Nanobody side chains at the surface of antiterminator LoaP

The site on LoaP, an antiterminator from Eubacteriales, posed a problem of mixed chemistry. Its helices, strands and loops placed greasy side chains beside acids, bases and exposed backbone, so a binder had to cover nonpolar surface without burying polar groups unpaired.

Target sequence, possibly one domain of the protein: MWYTLQVKKGQEEYFCQMIQEKINKKSKNTLIQECFFLQRERMKKFGGRFHKVQEIVFPPYIFVHTNQEKEVTQLFEQTPELSELLHSKQFTPLQKEEVDFILRWGDETHLLKLSVIRVNEDKTVEIIDGSLKNYKKELVKLDLHRRTAIIQTQFLGEKQEIHLGFQIMGKDL

Starting nanobody: QVQLVESGGGLVQAEGSLRLSCLVSGDTLNAIYLGWYRQAPGKQREFVARILRGGNTNYADSVRGRFTISKDNSKKTLYLQMGSLQPEDTAVYYCRLGGYDTYWGQGTQVTVSS

Folding the sequences together gives this model.
């Protein structure tokens, strides 16, 4: 089962590392198969130049895969910082569509890097390279001026708009 | 239901090569990726490589450039071509189908001797 857990803002990496270290080390079995958060690269323009920036997607949520949620919860209760999270937050099961979305994200580091597009003479746009290819169904707009692809998805019952960065072949490359 | 059966493990000398196979049977319409994970004795299971439904691949840094993941849809088989093997690559290698429902194979042992 796939779950999400709200942690303290800015501490997504800290909690992922701590959860894996403390929960999996306390068990002979790997109880938590994956624990991660999502990141994306995008382009921001200032000083007349585009700059690559890296940002967390869905802060302050982390994602946990386990088939033994009860055992994981029991070990959380034995770990002071994790026990505090359970009193104010809980593991929320992800819907199938949410799992599909997050599992297509990025590489092993769960970082979605800049994609590469080509603008044809007829003004049609092609995704040449990068993980934006995996989100064509969610794509609602390409803003060439801002080097931004806008995708939409549902997350925890709310519509989310996510801005992804790209480079234009022949201009930025 | 999905079943994953690994094969091709064995003993190989350092700098050698080995190809793992994973036969995938059952309904895979909702699969997001197929991948390889490994677990050395006393260590946590770690990611090795994956191939997404669209063909994009990802590799762990420790294997990038040495291992190649591929699939043959007609044979319903996932492959891991392992080159330049080192003793640190010794582990049980697991095939995984990732998605809303996640499946694991039974594992195949790879042992790299010096």
């Amino acid at each position: 089962m796939w779950y999400t857990l709200q942690v303290k803002k800015g501490q997504e990496e800290y909690f992922c590392q701590m959860i894996q270290e403390k929960i999996n080390k306390k068990s002979k079995n790997t109880l938590i198969q994956e624990c991660f958060f999502l990141q994306r690269e995008r382009m921001k323009k200032f000083g007349g130049r585009f700059h690559k920036v890296q940002e967390i997607v869905f802060p302050p949520y982390i994602f946990v895969h386990t088939n033994q949620e009860k055992e994981v919860t029991q070990l959380f209760e034995q770990t002071p910082e994790l026990s505090e999270l359970l009193h104010s937050k809980q593991f929320t099961p992800l819907q199938k569509e949410e799992v599909d979305f997050i599992l297509r994200w990025g590489d092993e580091t769960h970082l979605l890097k800049l994609s590469v597009i080509r603008v044809n003479e007829d003004k049609t746009v092609e995704i040449i390279d990068g993980s934006l290819k995996n989100y064509k169904k969610e794509l609602v707009k390409l803003d060439l001026h801002r080097r931004t692809a806008i995708i939409q998805t549902q997350f925890l019952g709310e519509k989310q708009e996510i801005h992804l960065g790209f480079q234009i072949m022949g201009k930025d490359l | 239901q999905v079943q994953l059966v690994e094969s091709g493990g064995g003993l190989v000398q350092a700098e050698g090569s080995l190809r793992l196979s994973c036969l995938v049977s059952g309904d895979t319409l909702n699969a997001i990726y197929l991948g390889w994970y490994r677990q050395a004795p006393g260590k946590q299971r770690e990611f090795v490589a994956r191939i997404l439904r669209g063909g994009n691949t990802n590799y762990a840094d420790s294997v990038r450039g040495r291992f190649t993941i591929s699939k043959d849809n007609s044979k319903k088989t996932l492959y891991l071509q392992m080159g330049s093997l080192q003793p640190e690559d010794t582990a049980v290698y697991y095939c995984r189908l990732g998605g809303y429902d996640t499946y694991w194979g039974q594992g195949t042992q790879v042992t790299v001797s010096s």

All structures and outcomes here were computed, with effects judged by comparing predicted interfaces, and none was measured. Numbering runs sequentially along each chain rather than by an antibody scheme. Each trial was compared with the working design, the best up to that point.

Trial 1. G99L+Y100H altered CDR3, where the G99 backbone hydrogen-bonded to target W2 and Y100 lay against target K96 and V99. After these changes, predicted affinity was lower. The model could not place the binder reliably. Leucine may have crowded the backbone contact, or histidine covered the helix less well.

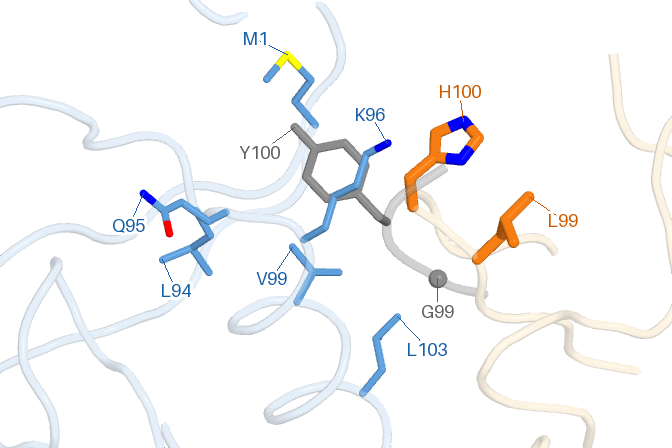
G99L+Y100H near target K96, V99 and L103, with old side chains in gray, new ones in orange and target residues in blue. Dashes in these pictures mark polar contacts in a single prediction; the text counts only contacts that most of the models share.

Trial 2. N56S+Y100V replaced a CDR2 hydrogen bond donor or acceptor paired with target N134, along with the same tyrosine. This binder was predicted to underperform the working design, and its position was uncertain. Both new side chains were shorter and may have fallen short of their partners.

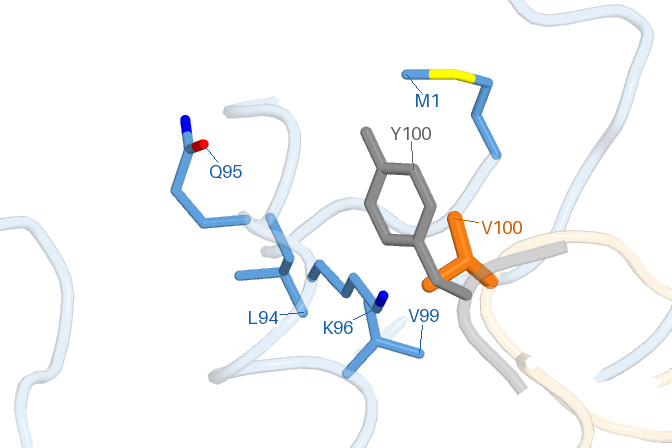
Y100V near target Q95, K96 and V99.

Trial 3. L29E+G99S changed a CDR1 leucine without lasting target contact and the glycine bonded to target W2. Predicted binding strength persisted at about the same level, and the variant was not adopted. E29 made no stable contact either, while S99 kept the backbone bond, suggesting room for a small side chain.

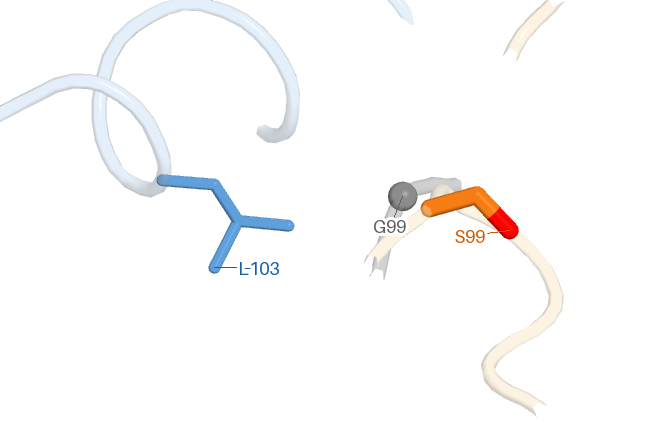
G99S near target L103.

Trial 4. N30H+Y100R replaced a CDR1 asparagine that grazed target K96, and the tyrosine beside that lysine. So changed, the binder was expected to bind less strongly. No dependable binding geometry emerged. Arginine could have been repelled by the lysine, although histidine's share was unknown.

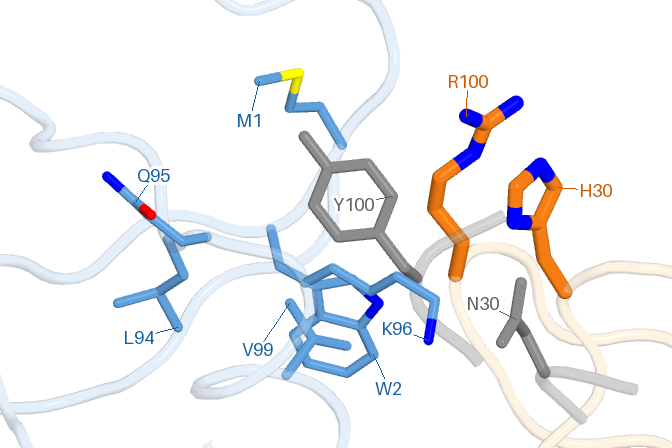
N30H+Y100R near target Q95, K96 and V99.

Trial 5. L29S+T102D changed the noncontacting leucine and a CDR3 threonine resting on target H65. Predicted binding improved, and this became the working design. S29 stayed out of the interface and D102 still lay against the histidine. Aspartate may suit that polar neighbour, but the unchanged contacts did not explain the gain.

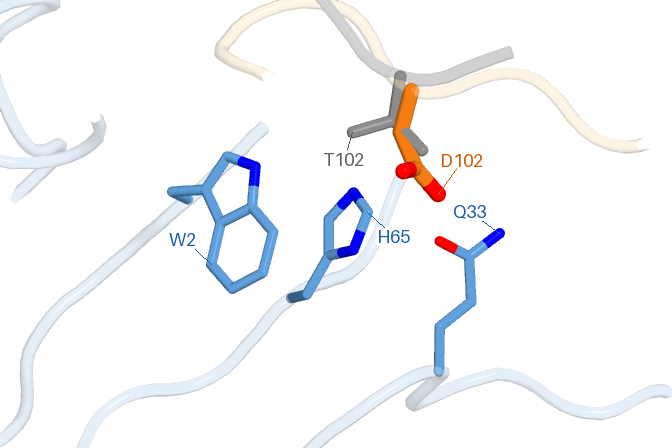
T102D near target W2, Q33 and H65.

Trial 6. I32V+G54D changed a CDR1 isoleucine lying on target D100 and L103, and a CDR2 glycine with no consistent partner. Afterward, computed affinity was higher, and both changes were kept. V32 retained those contacts and added target R104, while D54 brushed target N134. The smaller valine may have let the helix settle closer, though neither change was tested alone.

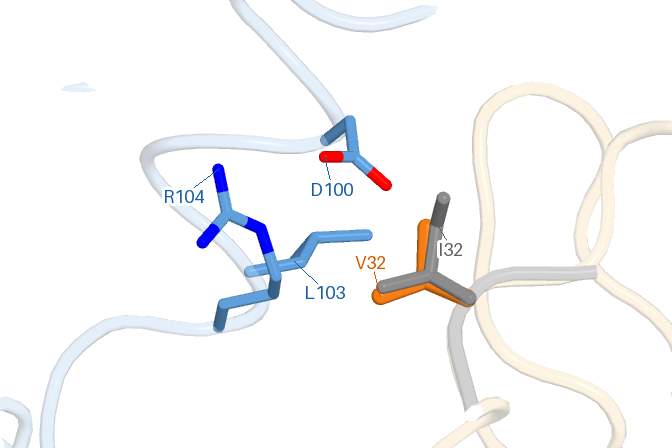
I32V near target D100, L103 and R104.

Trial 7. L52Q+G98T replaced a CDR2 leucine against target N134 and a CDR3 glycine just reaching target L103. The variant was predicted to bind more weakly than the working design. Q52 only skimmed target R104 and N134, and T98 met target W2. Binder R50 traded its backbone bond to target L103 for one to D107, which binder N58 now also touched. Binder N56 lost its bond to target N134, and binder R96 its salt bridge to target E34. The interface seemed to have shifted at the expense of its polar pairs.

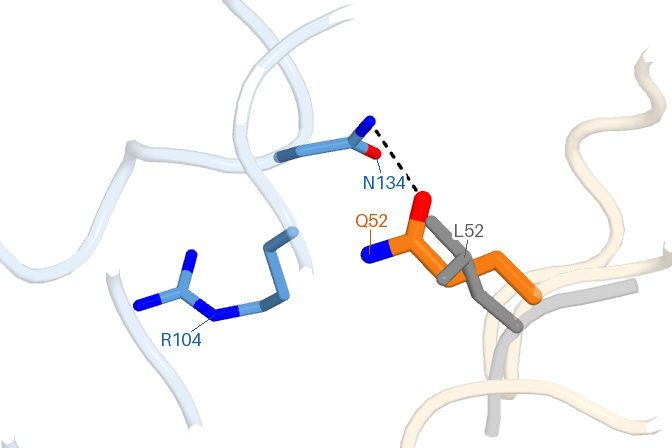
L52Q near target R104 and N134.

Trial 8. D54S+G98A changed two lightly engaged residues, the aspartate near target N134 and the glycine near target L103. Predicted binding strength grew, and the pair entered the working design. S54 hydrogen-bonded to the asparagine, a natural partner for a hydroxyl, while A98 kept the faint leucine contact. The new bond may have helped, or alanine may have steadied CDR3.

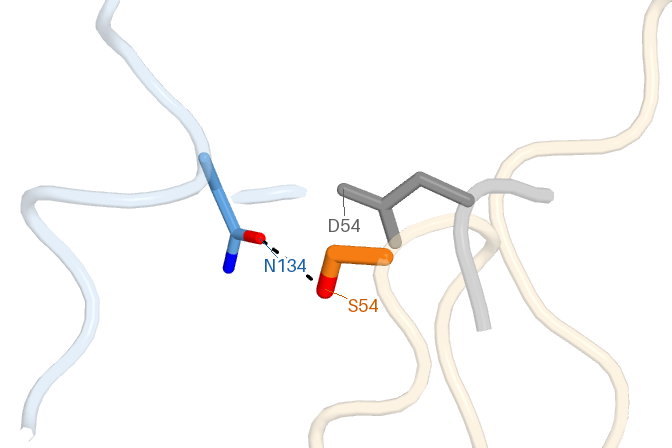
D54S near target N134.

Trial 9. N58G+Y100I replaced a CDR2 asparagine against target D107 and the tyrosine, which now spanned target Q95, K96 and V99. With these changes, the binder was expected to hold the target less strongly. G58 lost its contact and I100 no longer reached the glutamine, so reduced coverage was a plausible cause.

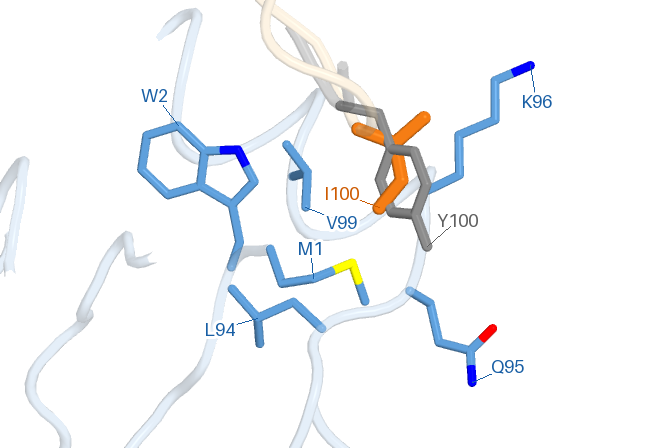
Y100I near target Q95, K96 and V99.

Trial 10. R50Y+R53P replaced two CDR2 arginines. R50 hydrogen-bonded to the backbone of target L103 and G106, and R53 formed a salt bridge with target D100. Predicted binding deteriorated sharply, leaving no trustworthy placement. Tyrosine probably could not reproduce arginine's multiple bonds to backbone carbonyls, and proline may also have distorted the loop.

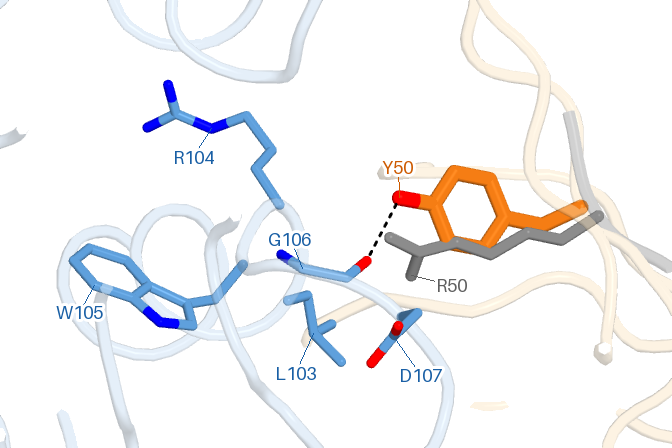
R50Y near target L103, G106 and D107.

Trial 11. L52T+A98F changed residues in slight contact with the target, L52 at R104 and N134, and A98 at L103. After the changes, predicted affinity was far lower and the binder's position was unresolved. Phenylalanine may have been too bulky, consistent with the shift accompanying T98, but both trials also removed L52.

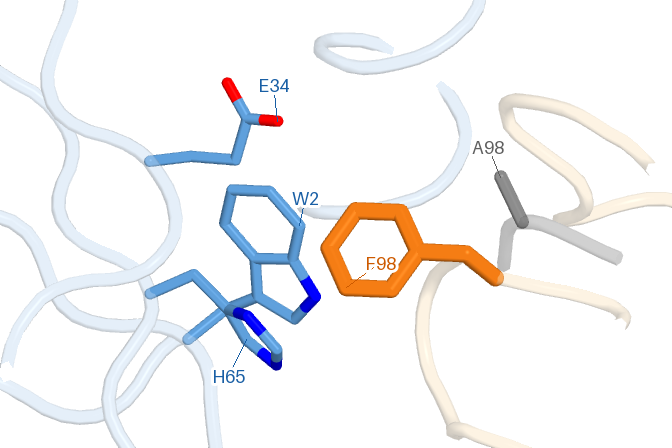
A98F near target W2, E34 and H65.

Trial 12. R50G+Y100M replaced the backbone-bonding arginine and the tyrosine on the target helix. This binder was predicted to underperform the working design by a wide margin, and could not be docked with confidence. Glycine offered no side-chain donors, and flexible methionine probably substituted poorly for a flat ring.

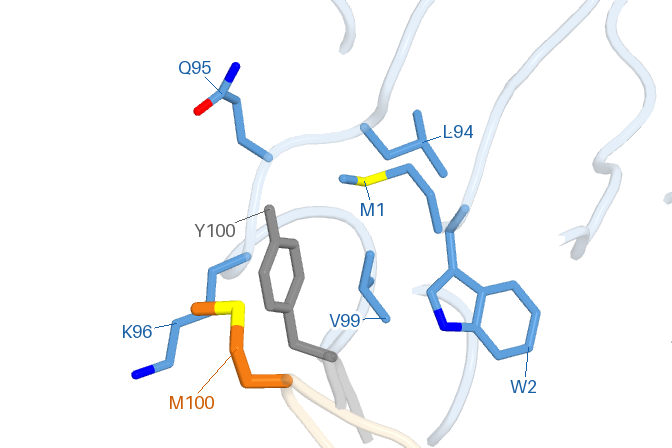
Y100M laid onto the earlier design's pose, near target Q95, K96 and V99.

Trial 13. R53K+S54D changed the partners of target D100 and N134, respectively. Modelled binding strength held roughly level, and the working design stayed. K53 had no persistent contact, and D54 only grazed target K133 and N134. Neither the salt bridge nor the serine's bond therefore appeared essential, which cautioned against crediting S54 alone in trial 8.

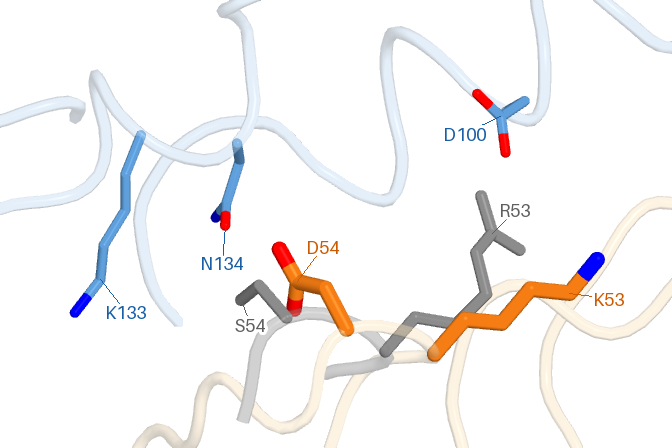
R53K+S54D near target D100, K133 and N134.

Trial 14. R50S+S54I replaced the arginine bonded to the target backbone and the serine bonded to target N134. So changed, the binder was expected to bind much less strongly. S50 made no sustained contact, while I54 leaned on the asparagine without a hydrogen bond. Because the serine's bond had seemed dispensable, losing the arginine's reach was the likelier cause.

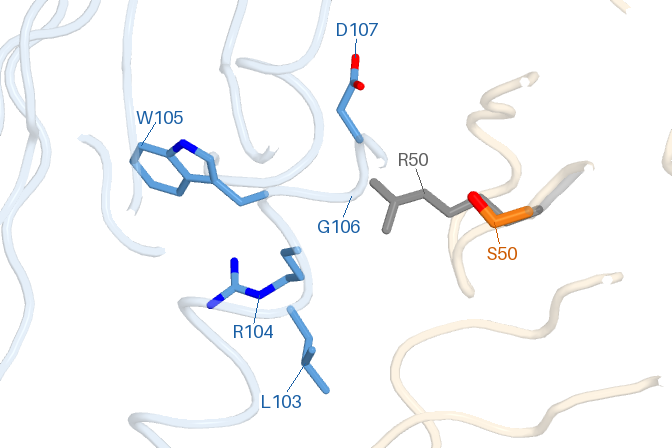
R50S near target L103, G106 and D107.

Trial 15. V32I+Y100R changed the valine against target D100, L103 and R104, and the tyrosine across target Q95, K96 and V99. Computed binding deteriorated greatly, with no reliable arrangement of the complex. Isoleucine had been accommodated in the starting design, so suspicion fell mainly on exchanging the ring for a positive charge.

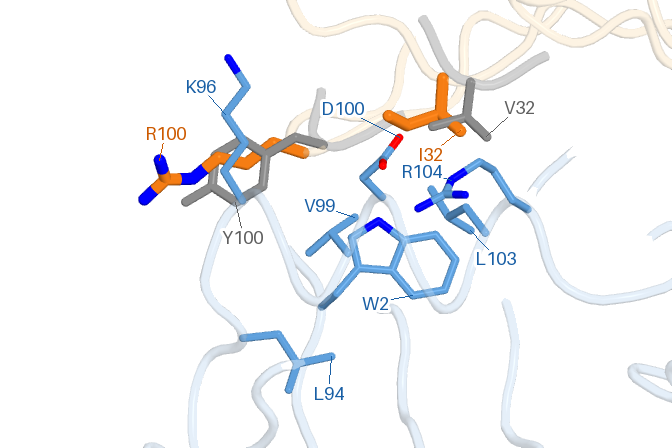
V32I+Y100R near target K96, V99, D100, L103 and R104.

Trial 16. V32Y+Y33V changed the same valine and a CDR1 tyrosine in marginal contact with target L103. Afterward, predicted affinity was much lower and the binding geometry was uncertain. A ring at position 32 may have collided with the helix, or Y33 may have been supporting the binder's own loops.

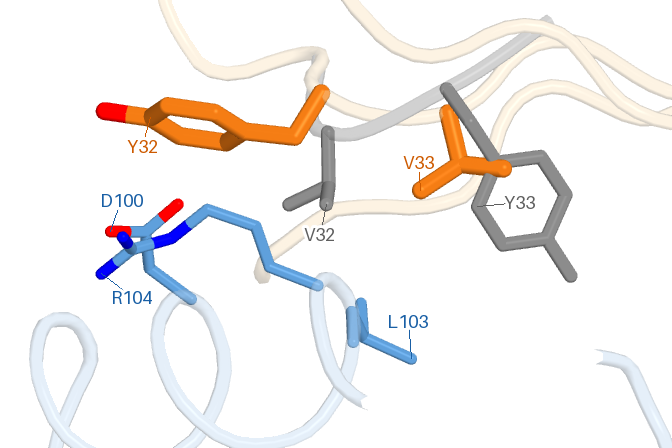
V32Y+Y33V near target D100, L103 and R104.

Trial 17. N56T+Y100K replaced the asparagine bonded to target N134 and, again, the CDR3 tyrosine. The variant was predicted to fall far short of the working design, and the model found no convincing placement. Threonine may have missed the hydrogen bond, while lysine lacked the ring and brought like charge toward target K96.

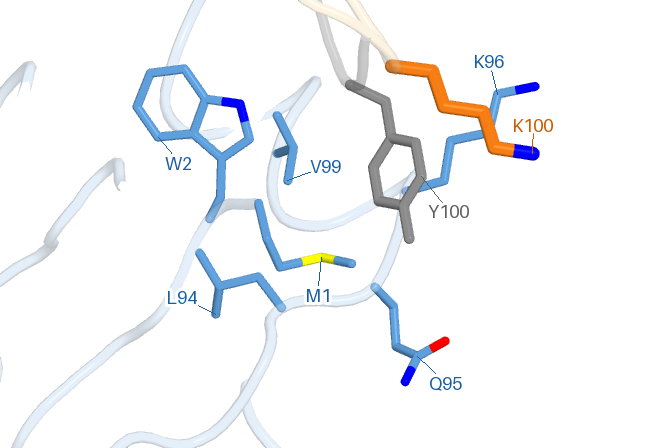
Y100K laid onto the earlier design's pose, near target Q95, K96 and V99.

The best design was that of trial 8, carrying L29S+I32V+G54S+G98A+T102D relative to the start. It was predicted to bind far better than the starting nanobody, with moderate confidence in its interface.

Final sequence: QVQLVESGGGLVQAEGSLRLSCLVSGDTSNAVYLGWYRQAPGKQREFVARILRSGNTNYADSVRGRFTISKDNSKKTLYLQMGSLQPEDTAVYYCRLAGYDDYWGQGTQVTVSS

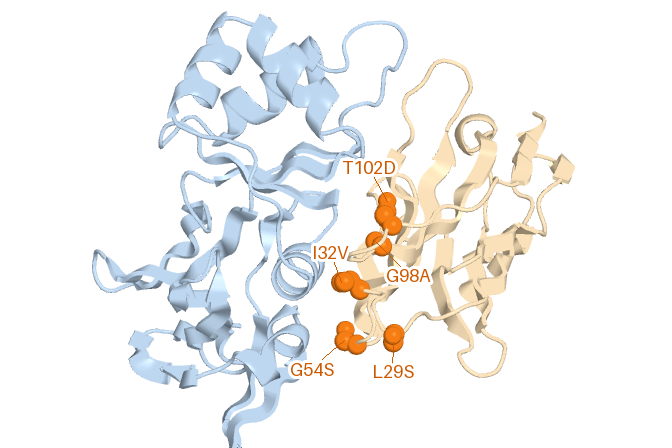
The final complex, with the target in pale blue, the binder in pale orange and side chains differing from the start as orange spheres.

For this target, the predictions favored keeping binder R50, a long hydrogen bond donor reaching the backbone of target L103 and G106, and binder Y100, an aromatic cover for target Q95, K96 and V99. Every variant replacing either fared worse, though each carried a second change. The favored interface also paired binder R96 with target E34, the backbone of binder residue 99 with target W2, and binder N56 with target N134. Binder F47, N58 and D102 lay against target E108, D107 and H65, respectively.

Elsewhere on the binder, the predictions favored compact side chains: valine at 32, alanine at 98, glycine or serine at 99, and serine at 54, although its hydrogen bond and the R53 salt bridge seemed optional. They argued, with the uncertainty of paired changes, against bulk at 32, 98 or 99, polar replacements for L52, and nonaromatic or positively charged residues at 100.